Client: The target is bacterial MoaD, a molybdenum cofactor biosynthesis protein: MSVIVRIPTALRKITADQDRVPADGASLSQCIASLETSYPGLKERLCDEAGEIRRFVNVYVNGEDVRFLQGLATPLNDGDEVSIVPAVAGGRTAWP

The starting design is a helical minibinder: SSMTADEKYEKAEEYLRNGKIQELISFAAEVIEKNRGNDDLFLVEVAIAFMIFDELGIDFRELRRLHWDVDPKEAMRELLRLLRELQ

The two are predicted to dock like this:
């Protein structure tokens, strides 16, 4: 699965100032592994030592918070948009 | 000693859970000031600031724009300024 990942400004030093980068994976966890291969150090910013998404990081797939989907096991399809953002209080509202 | 990003966020959540909102605001201001210029920590600092604004009922529309289009250093300075004025 080929997806586009939106990178927040805080992490763009790692992605050479790119706000959108391609990634591959059938699941969010595979997508993050693909990102780490392309941009070493990126996974450490997103996930803790146990491999779980950090509590201060939100991840959206097509505007839906993965914590209300299947988390790291959330399946991805070709052309999906994955957005990485600082945690945003205010409930389950879809990300624009 | 210095705290990790996870430890900073956990402490902020603890203050919030215990209703210690003034302590949370003071902690956030301290974290932001001490880490000025450290890009590796801006994600957690923005998240802590958003936790405070949500608790205070402040409109998040401008803060959502800050995620994507604004230098984190400038966003942090503005959030810190707003936090100090609300005290």
């Amino acid at each position: 699965m080929s997806v586009i990942v939106r990178i927040p400004t805080a992490l763009r030093k790692i992605t050479a100032d790119q706000d959108r980068v391609p990634a591959d994976g059938a699941s969010l966890s595979q997508c993050i592994a693909s990102l780490e291969t392309s941009y070493p150090g990126l996974k450490e910013r997103l996930c803790d030592e146990a491999g779980e998404i950090r509590r201060f990081v939100n991840v959206y797939v097509n505007g839906e918070d993965v914590r209300f989907l299947q988390g790291l096991a959330t399946p991805l399809n070709d052309g999906d948009e994955v957005s990485i953002v600082p945690a945003v209080a205010g409930g389950r509202t879809a990300w624009p | 000693s210095s705290m990790t990003a996870d430890e900073k966020y956990e402490k902020a959540e603890e203050y919030l859970r215990n209703g210690k909102i003034q302590e949370l605001i003071s902690f956030a201001a301290e974290v932001i000031e001490k880490n000025r210029g450290n890009d590796d920590l801006f994600l957690v600092e923005v998240a802590i600031a958003f936790m405070i604004f949500d608790e205070l009922g402040i409109d998040f529309r401008e803060l959502r724009r800050l995620h994507w289009d604004v230098d984190p250093k400038e966003a942090m300075r503005e959030l810190l300024r707003l936090l100090r004025e609300l005290q």

How does it sit?

Consultant: All structures and binding changes here are computed, not measured. Binder helices 1 and 3 cover target F56, and helix 3 continues over target P86 and V88. Helix 4 meets target W95 and the stretch from R6 to R12. Binder D6, E13 and D40 form salt bridges with target R54, R55 and R45, respectively.

Client: Round 1 edits the binder with Y9->P, F42->V, L43->H and F50->L. What do the old residues touch?

Consultant: On the target, Y9 meets R55 and F56, F42 grazes A10, L43 contacts L11, F56, V57 and P86, and F50 covers P86 and V88. Predicted affinity falls sharply, and no reliable pose emerges. Proline may disrupt helix 1, while histidine brings polarity to a greasy patch.

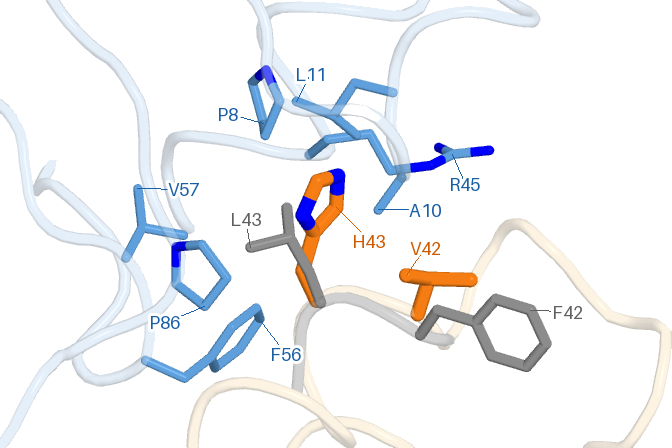
L43->H and F42->V overlaid on the earlier pose near target A10, L11, F56 and P86, with old side chains gray, new ones orange and target residues blue. Throughout, dashed lines are the polar contacts of just the one model drawn; the text counts only contacts that most of the models share.

Client: Round 2 tries Y9->L and D54->W.

Consultant: Y9 lies against target R55 and F56; D54 brushes target A89. The variant is a much poorer predicted binder, with no dependable placement. Leucine may miss the ring's broad contact, or tryptophan may crowd the target's loop.

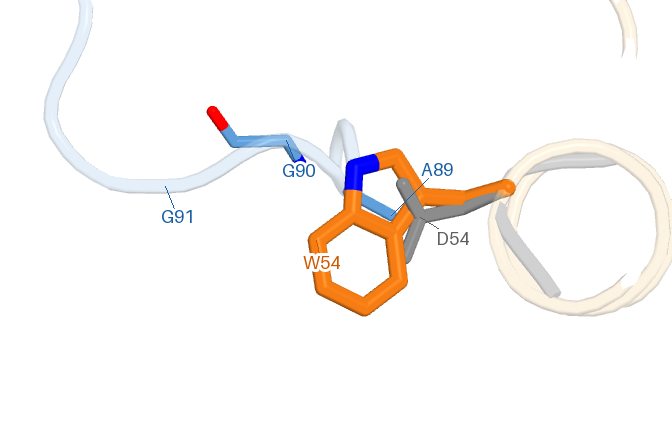
D54->W overlaid on the earlier pose near target A89, G90 and G91.

Client: What about A5->F, F50->K, F60->Y and W68->H in round 3?

Consultant: A5 touches target F56, F50 covers target P86 and V88, and F60 has no lasting contact. W68 rests on target R6, I7, V85 and W95, with a backbone hydrogen bond to R12. The modelled interaction gets far weaker and the pose is uncertain. Replacing two large interface rings with polar groups plausibly costs packing.

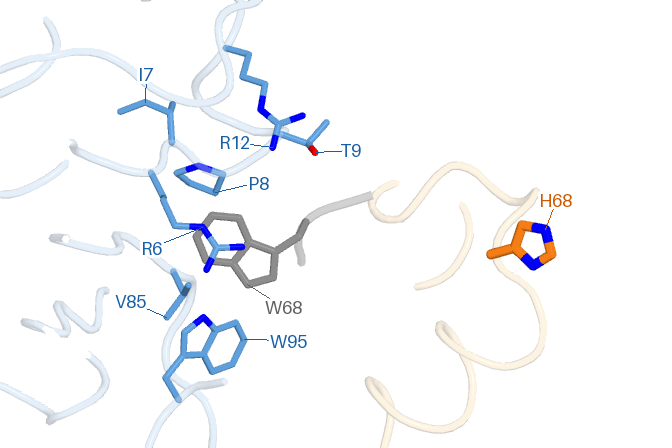
W68->H overlaid on the earlier pose near target R6, I7, R12, V85 and W95.

Client: Round 4 brings E13->S, L43->K, D54->W and D71->N.

Consultant: E13 pairs with target R55, and L43 sits against target L11, F56, V57 and P86. D54 and D71 skim target A89 and T9, respectively. This underperforms badly in silico, without a convincing pose. Serine cannot keep the salt bridge, and lysine would put charge among nonpolar groups.

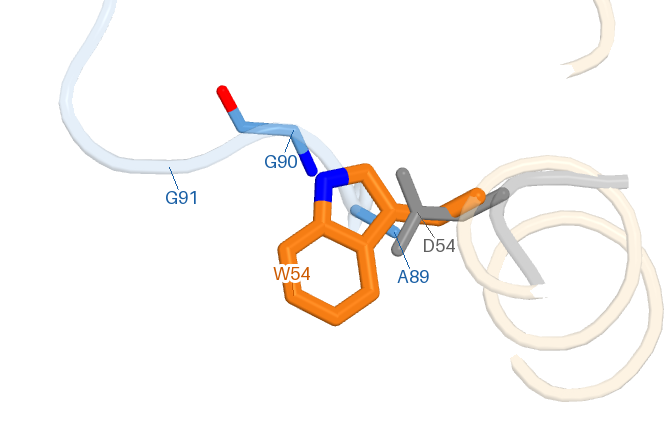
D54->W overlaid on the earlier pose beside target A89 to G91.

Client: And round 5, with Y9->N, E13->M, D39->E and F50->L?

Consultant: Y9 and E13 both engage target R55, Y9 also F56. D39 grazes target A10 and K13, and F50 covers target P86 and V88. It is predicted to bind far more weakly, with no settled pose. Losing two rings and a charge pair could explain that.

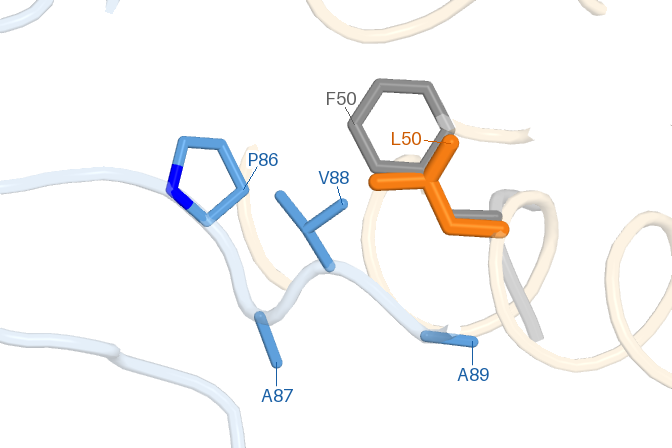
F50->L overlaid on the earlier pose near target P86 to A89.

Client: Round 6 has R64->I and H67->N.

Consultant: Both old residues lean on target W95, and H67 also on target P86. Predicted affinity rises sharply, making this the best design so far. Both new residues keep touching W95, and N67 adds hydrogen bonds with target T9, including one between backbones. Binder F50 and F60 now reach W95 as W68 leaves it, and binder D54 meets target V88. Isoleucine probably suits the indole face while asparagine lets the backbones approach, but their contributions cannot be separated.

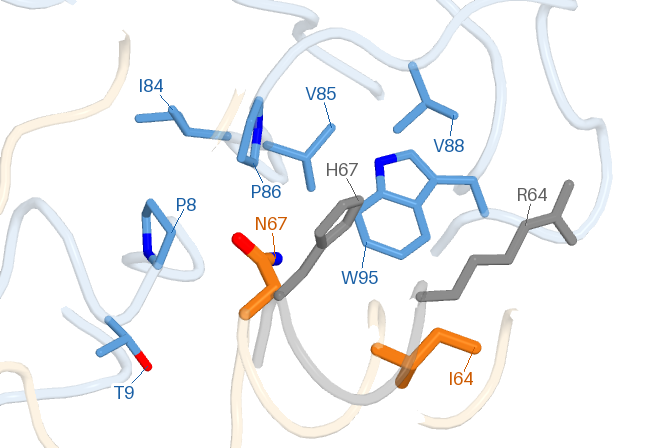
H67->N and R64->I near target T9, I84, P86 and W95.

Client: Round 7 adds F42->Q, L43->R, A47->T and F60->V to that design.

Consultant: On the target, F42 now touches R45, L43 the patch around L11 and F56, A47 touches P86, and F60 meets R92 and W95. The modelled interaction gets much weaker, leaving no trustworthy pose. Arginine seems ill suited to a nonpolar site so near target R45.

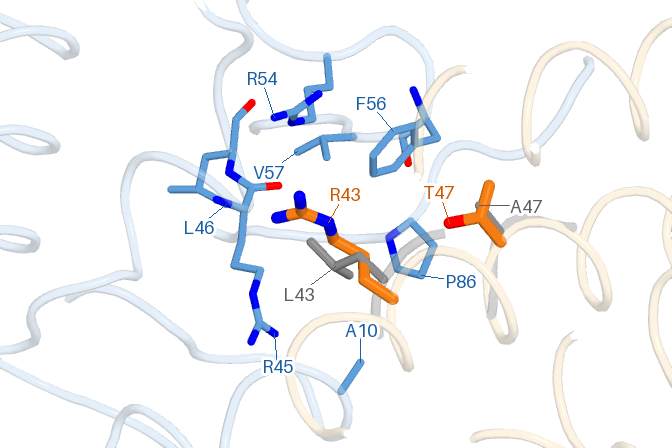
L43->R and A47->T overlaid on the earlier pose near target R45, F56 and P86.

Client: What do D39->E and L63->F do in round 8?

Consultant: D39 and L63 only brush target K13 and W95, respectively. The variant underperforms heavily in silico. E39 still grazes K13, F63 finds no steady partner, and binder D54 and N67 lose their packing on target V88 and W95. The bulkier ring may shift helix 4.

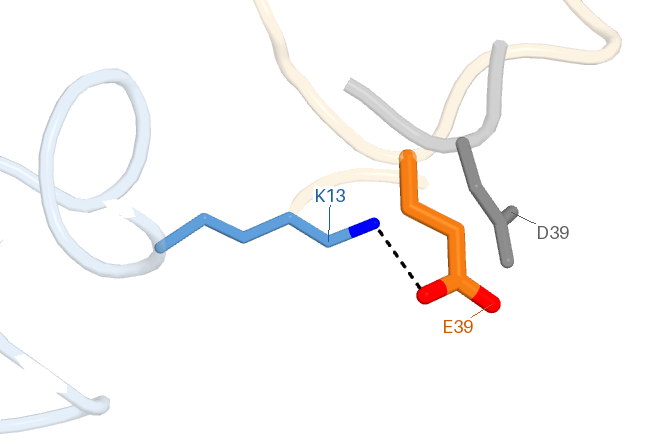
D39->E beside target K13.

Client: Round 9 combines F42->A, L43->D, A47->G and D54->W.

Consultant: F42 contacts target R45, L43 the patch around target F56, and A47 target P86. D54 touches target V88 and pairs with R92. Predicted affinity falls steeply, and the binder cannot be placed reliably. The edits likely strip away nonpolar surface, and glycine may loosen helix 3.

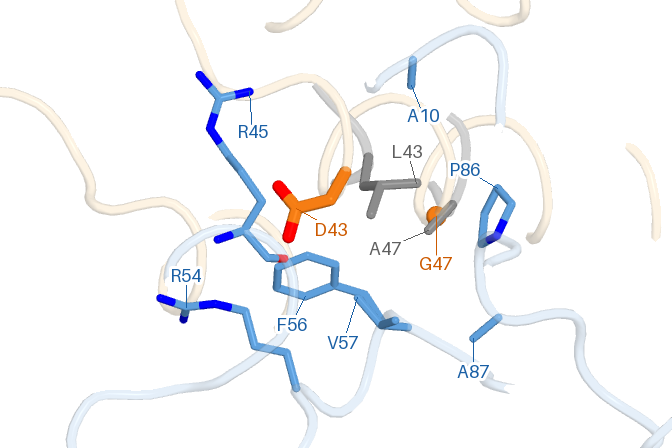
L43->D and A47->G overlaid on the earlier pose near target R45, F56 and P86.

Client: Round 10 is E10->V, D40->E, V44->I and F60->V.

Consultant: On the target, E10 skims R55, D40 touches K13, V44 meets F56, and F60 rests on R92 and W95. This is a far poorer predicted binder. V10 and I44 keep the old contacts and E40 moves to target R45, but V60 loses its partners and binder N67 leaves W95. Reduced packing around that tryptophan may be responsible.

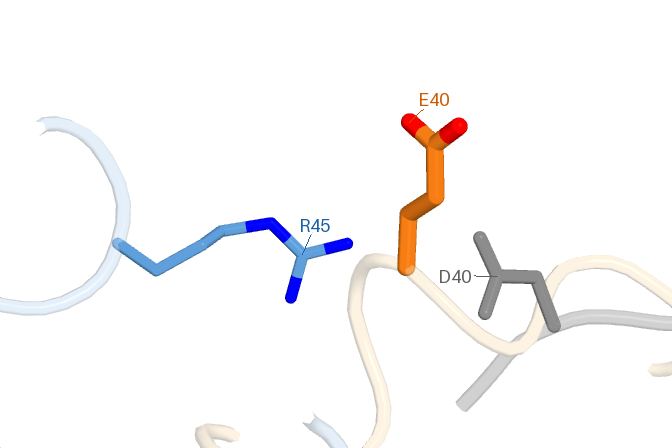
D40->E near target R45, with the old binder overlaid on the new pose.

Client: How about L41->M, F42->P, D54->S and N67->H for round 11?

Consultant: L41 grazes target A10, F42 touches target R45, and D54 engages target V88 and R92. N67 hydrogen bonds with target T9 and touches W95. It is predicted to bind much more weakly. M41 loses contact, while P42, S54 and H67 only brush target A10, A89 and T9, respectively. Despite new packing by binder A47, the T9 hydrogen bonds go, and binder F50 and F60 leave W95. That fits a role for N67, although a mid-helix proline could also hurt.

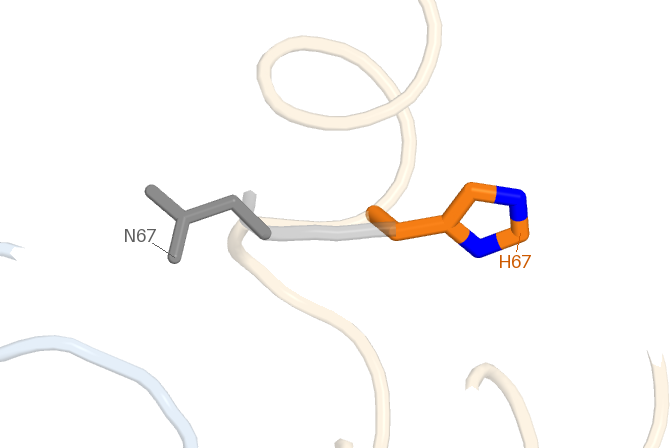
N67->H, with the old binder overlaid on the new pose and no target residue close enough to draw.

Client: Round 12 tries D6->Y, L41->F, L43->E and D54->M.

Consultant: D6 and D54 pair with target R54 and R92, respectively. L41 skims target A10, and L43 lies against target L11, F56 and their neighbors. The modelled interaction gets far weaker, with no credible pose. Removing those charge pairs and burying a glutamate are both plausible causes.

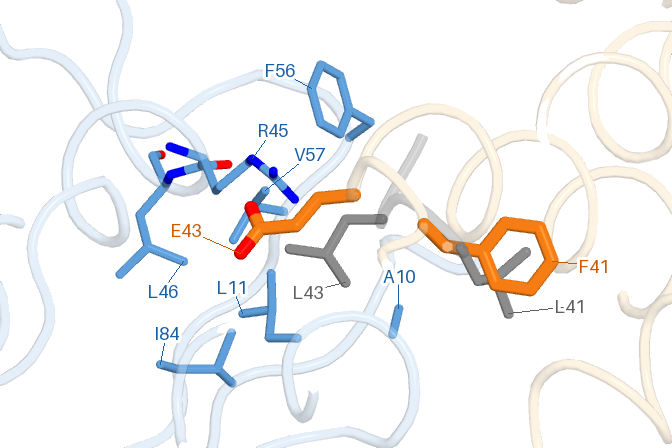
L43->E and L41->F overlaid on the earlier pose near target A10, L11 and F56.

Client: And D69->E with R81->E in round 13?

Consultant: D69 lightly touches target T9; R81 has no regular partner. Predicted affinity falls a long way. Neither glutamate holds a contact. Binder W68 gains contacts with T9, but binder L66 loses its hydrogen bond there, and binder D54 and F60 slip off target V88 and W95. The contacts do not explain why these edits cause that shift.

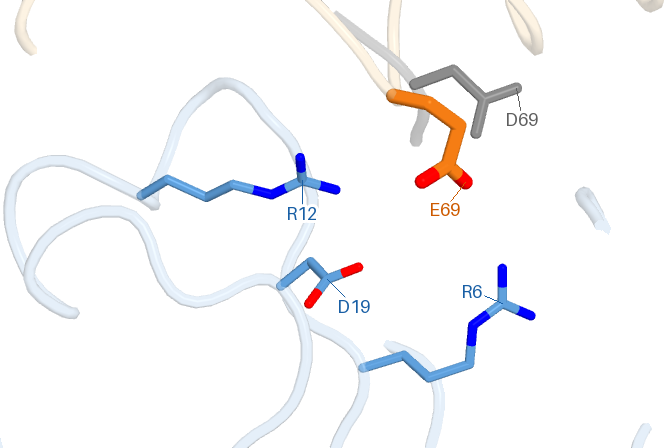
D69->E near target R6, R12 and D19.

Client: Round 14 brings A29->I, V46->L, P72->V and K73->P.

Consultant: V46 touches target P86 and P72 target T9; A29 and K73 make no steady contact. The variant outperforms in silico and becomes the best design so far. L46 stays on P86, V72 reaches target A10 as well as T9, and I29 and P73 remain out of contact. Binder A47 regains target F56, F60 replaces D54 on target V88, and L43 leaves A10. Fuller nonpolar packing may help, though no edit is isolated.

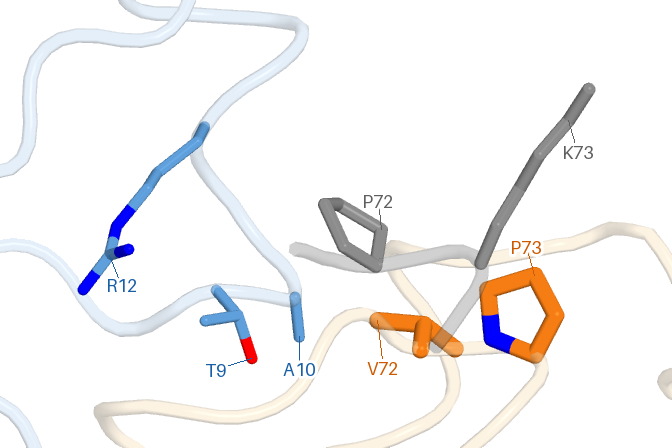
P72->V and K73->P near target T9, A10 and R12.

Client: Round 15 adds Y9->M, E13->W, D40->F and L43->Y to that.

Consultant: Y9 meets target R55 and F56, while E13 and D40 pair with target R55 and R45. L43 contacts target P8, L11, F56 and P86. The result is a much poorer predicted binder, with an unresolved pose. Those salt bridges become impossible, and tyrosine may be too large for leucine's space.

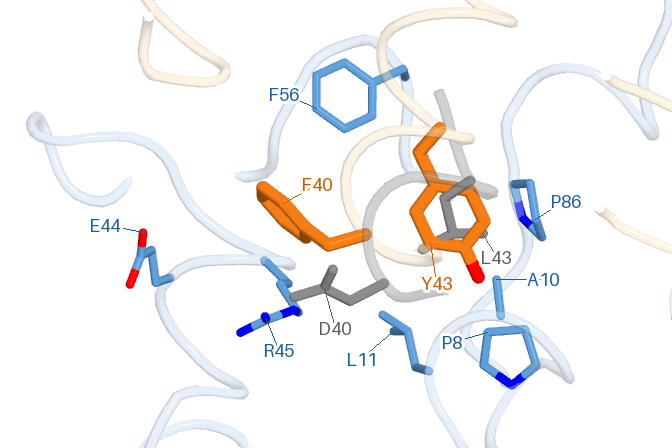
L43->Y and D40->F overlaid on the earlier pose near target L11, R45, F56 and P86.

Client: Round 16 has T4->S and V44->P.

Consultant: T4 has no steady contact, and V44 rests on target F56. This underperforms by a wide margin in silico. S4 stays uninvolved and P44 still touches F56, so contacts explain little. Proline, lacking a backbone NH, probably distorts helix 3.

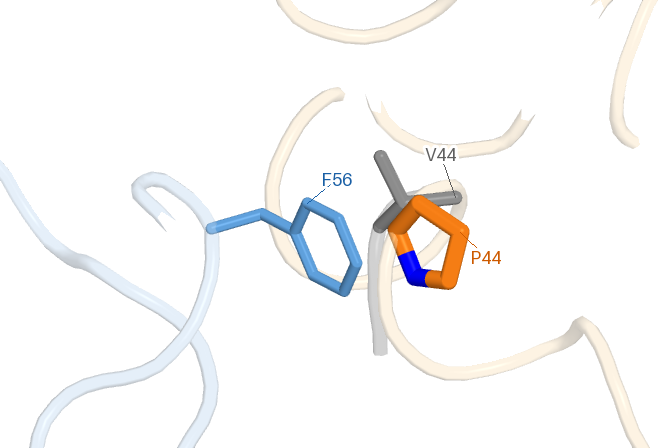
V44->P beside target F56.

Client: Which design is best overall?

Consultant: The round 14 design, carrying A29->I, V46->L, R64->I, H67->N, P72->V and K73->P. It is predicted to bind far more tightly than the start, with a confidently modelled interface: SSMTADEKYEKAEEYLRNGKIQELISFAIEVIEKNRGNDDLFLVELAIAFMIFDELGIDFRELIRLNWDVDVPEAMRELLRLLRELQ

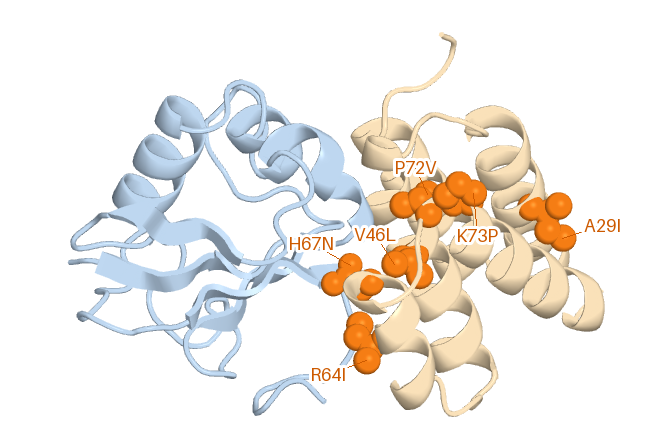
The final complex, with the target pale blue, the binder pale orange and side chains that differ from the start as orange spheres.

Client: So what does this target want?

Consultant: The predictions favor nonpolar cover over target L11, F56, P86 and V88, from binder L43, V44, L46, A47, F50 and F60, with Y9 and A5 also on F56. They favor I64 against target W95, a large ring at binder 68 along target R6 to P8, N67 hydrogen bonding to target T9 and the I84 backbone, and V72 against target T9 and A10. Around the rim, acidic binder D6, E13, D39 and D40 complement target R54, R55, K13 and R45.

They disfavor charged, polar or oversized replacements for binder L43, loss of the rings at binder 9, 50, 60 and 68, tryptophan at binder 54, and proline within helix 3. Because edits always come in groups, each single-position preference remains an inference.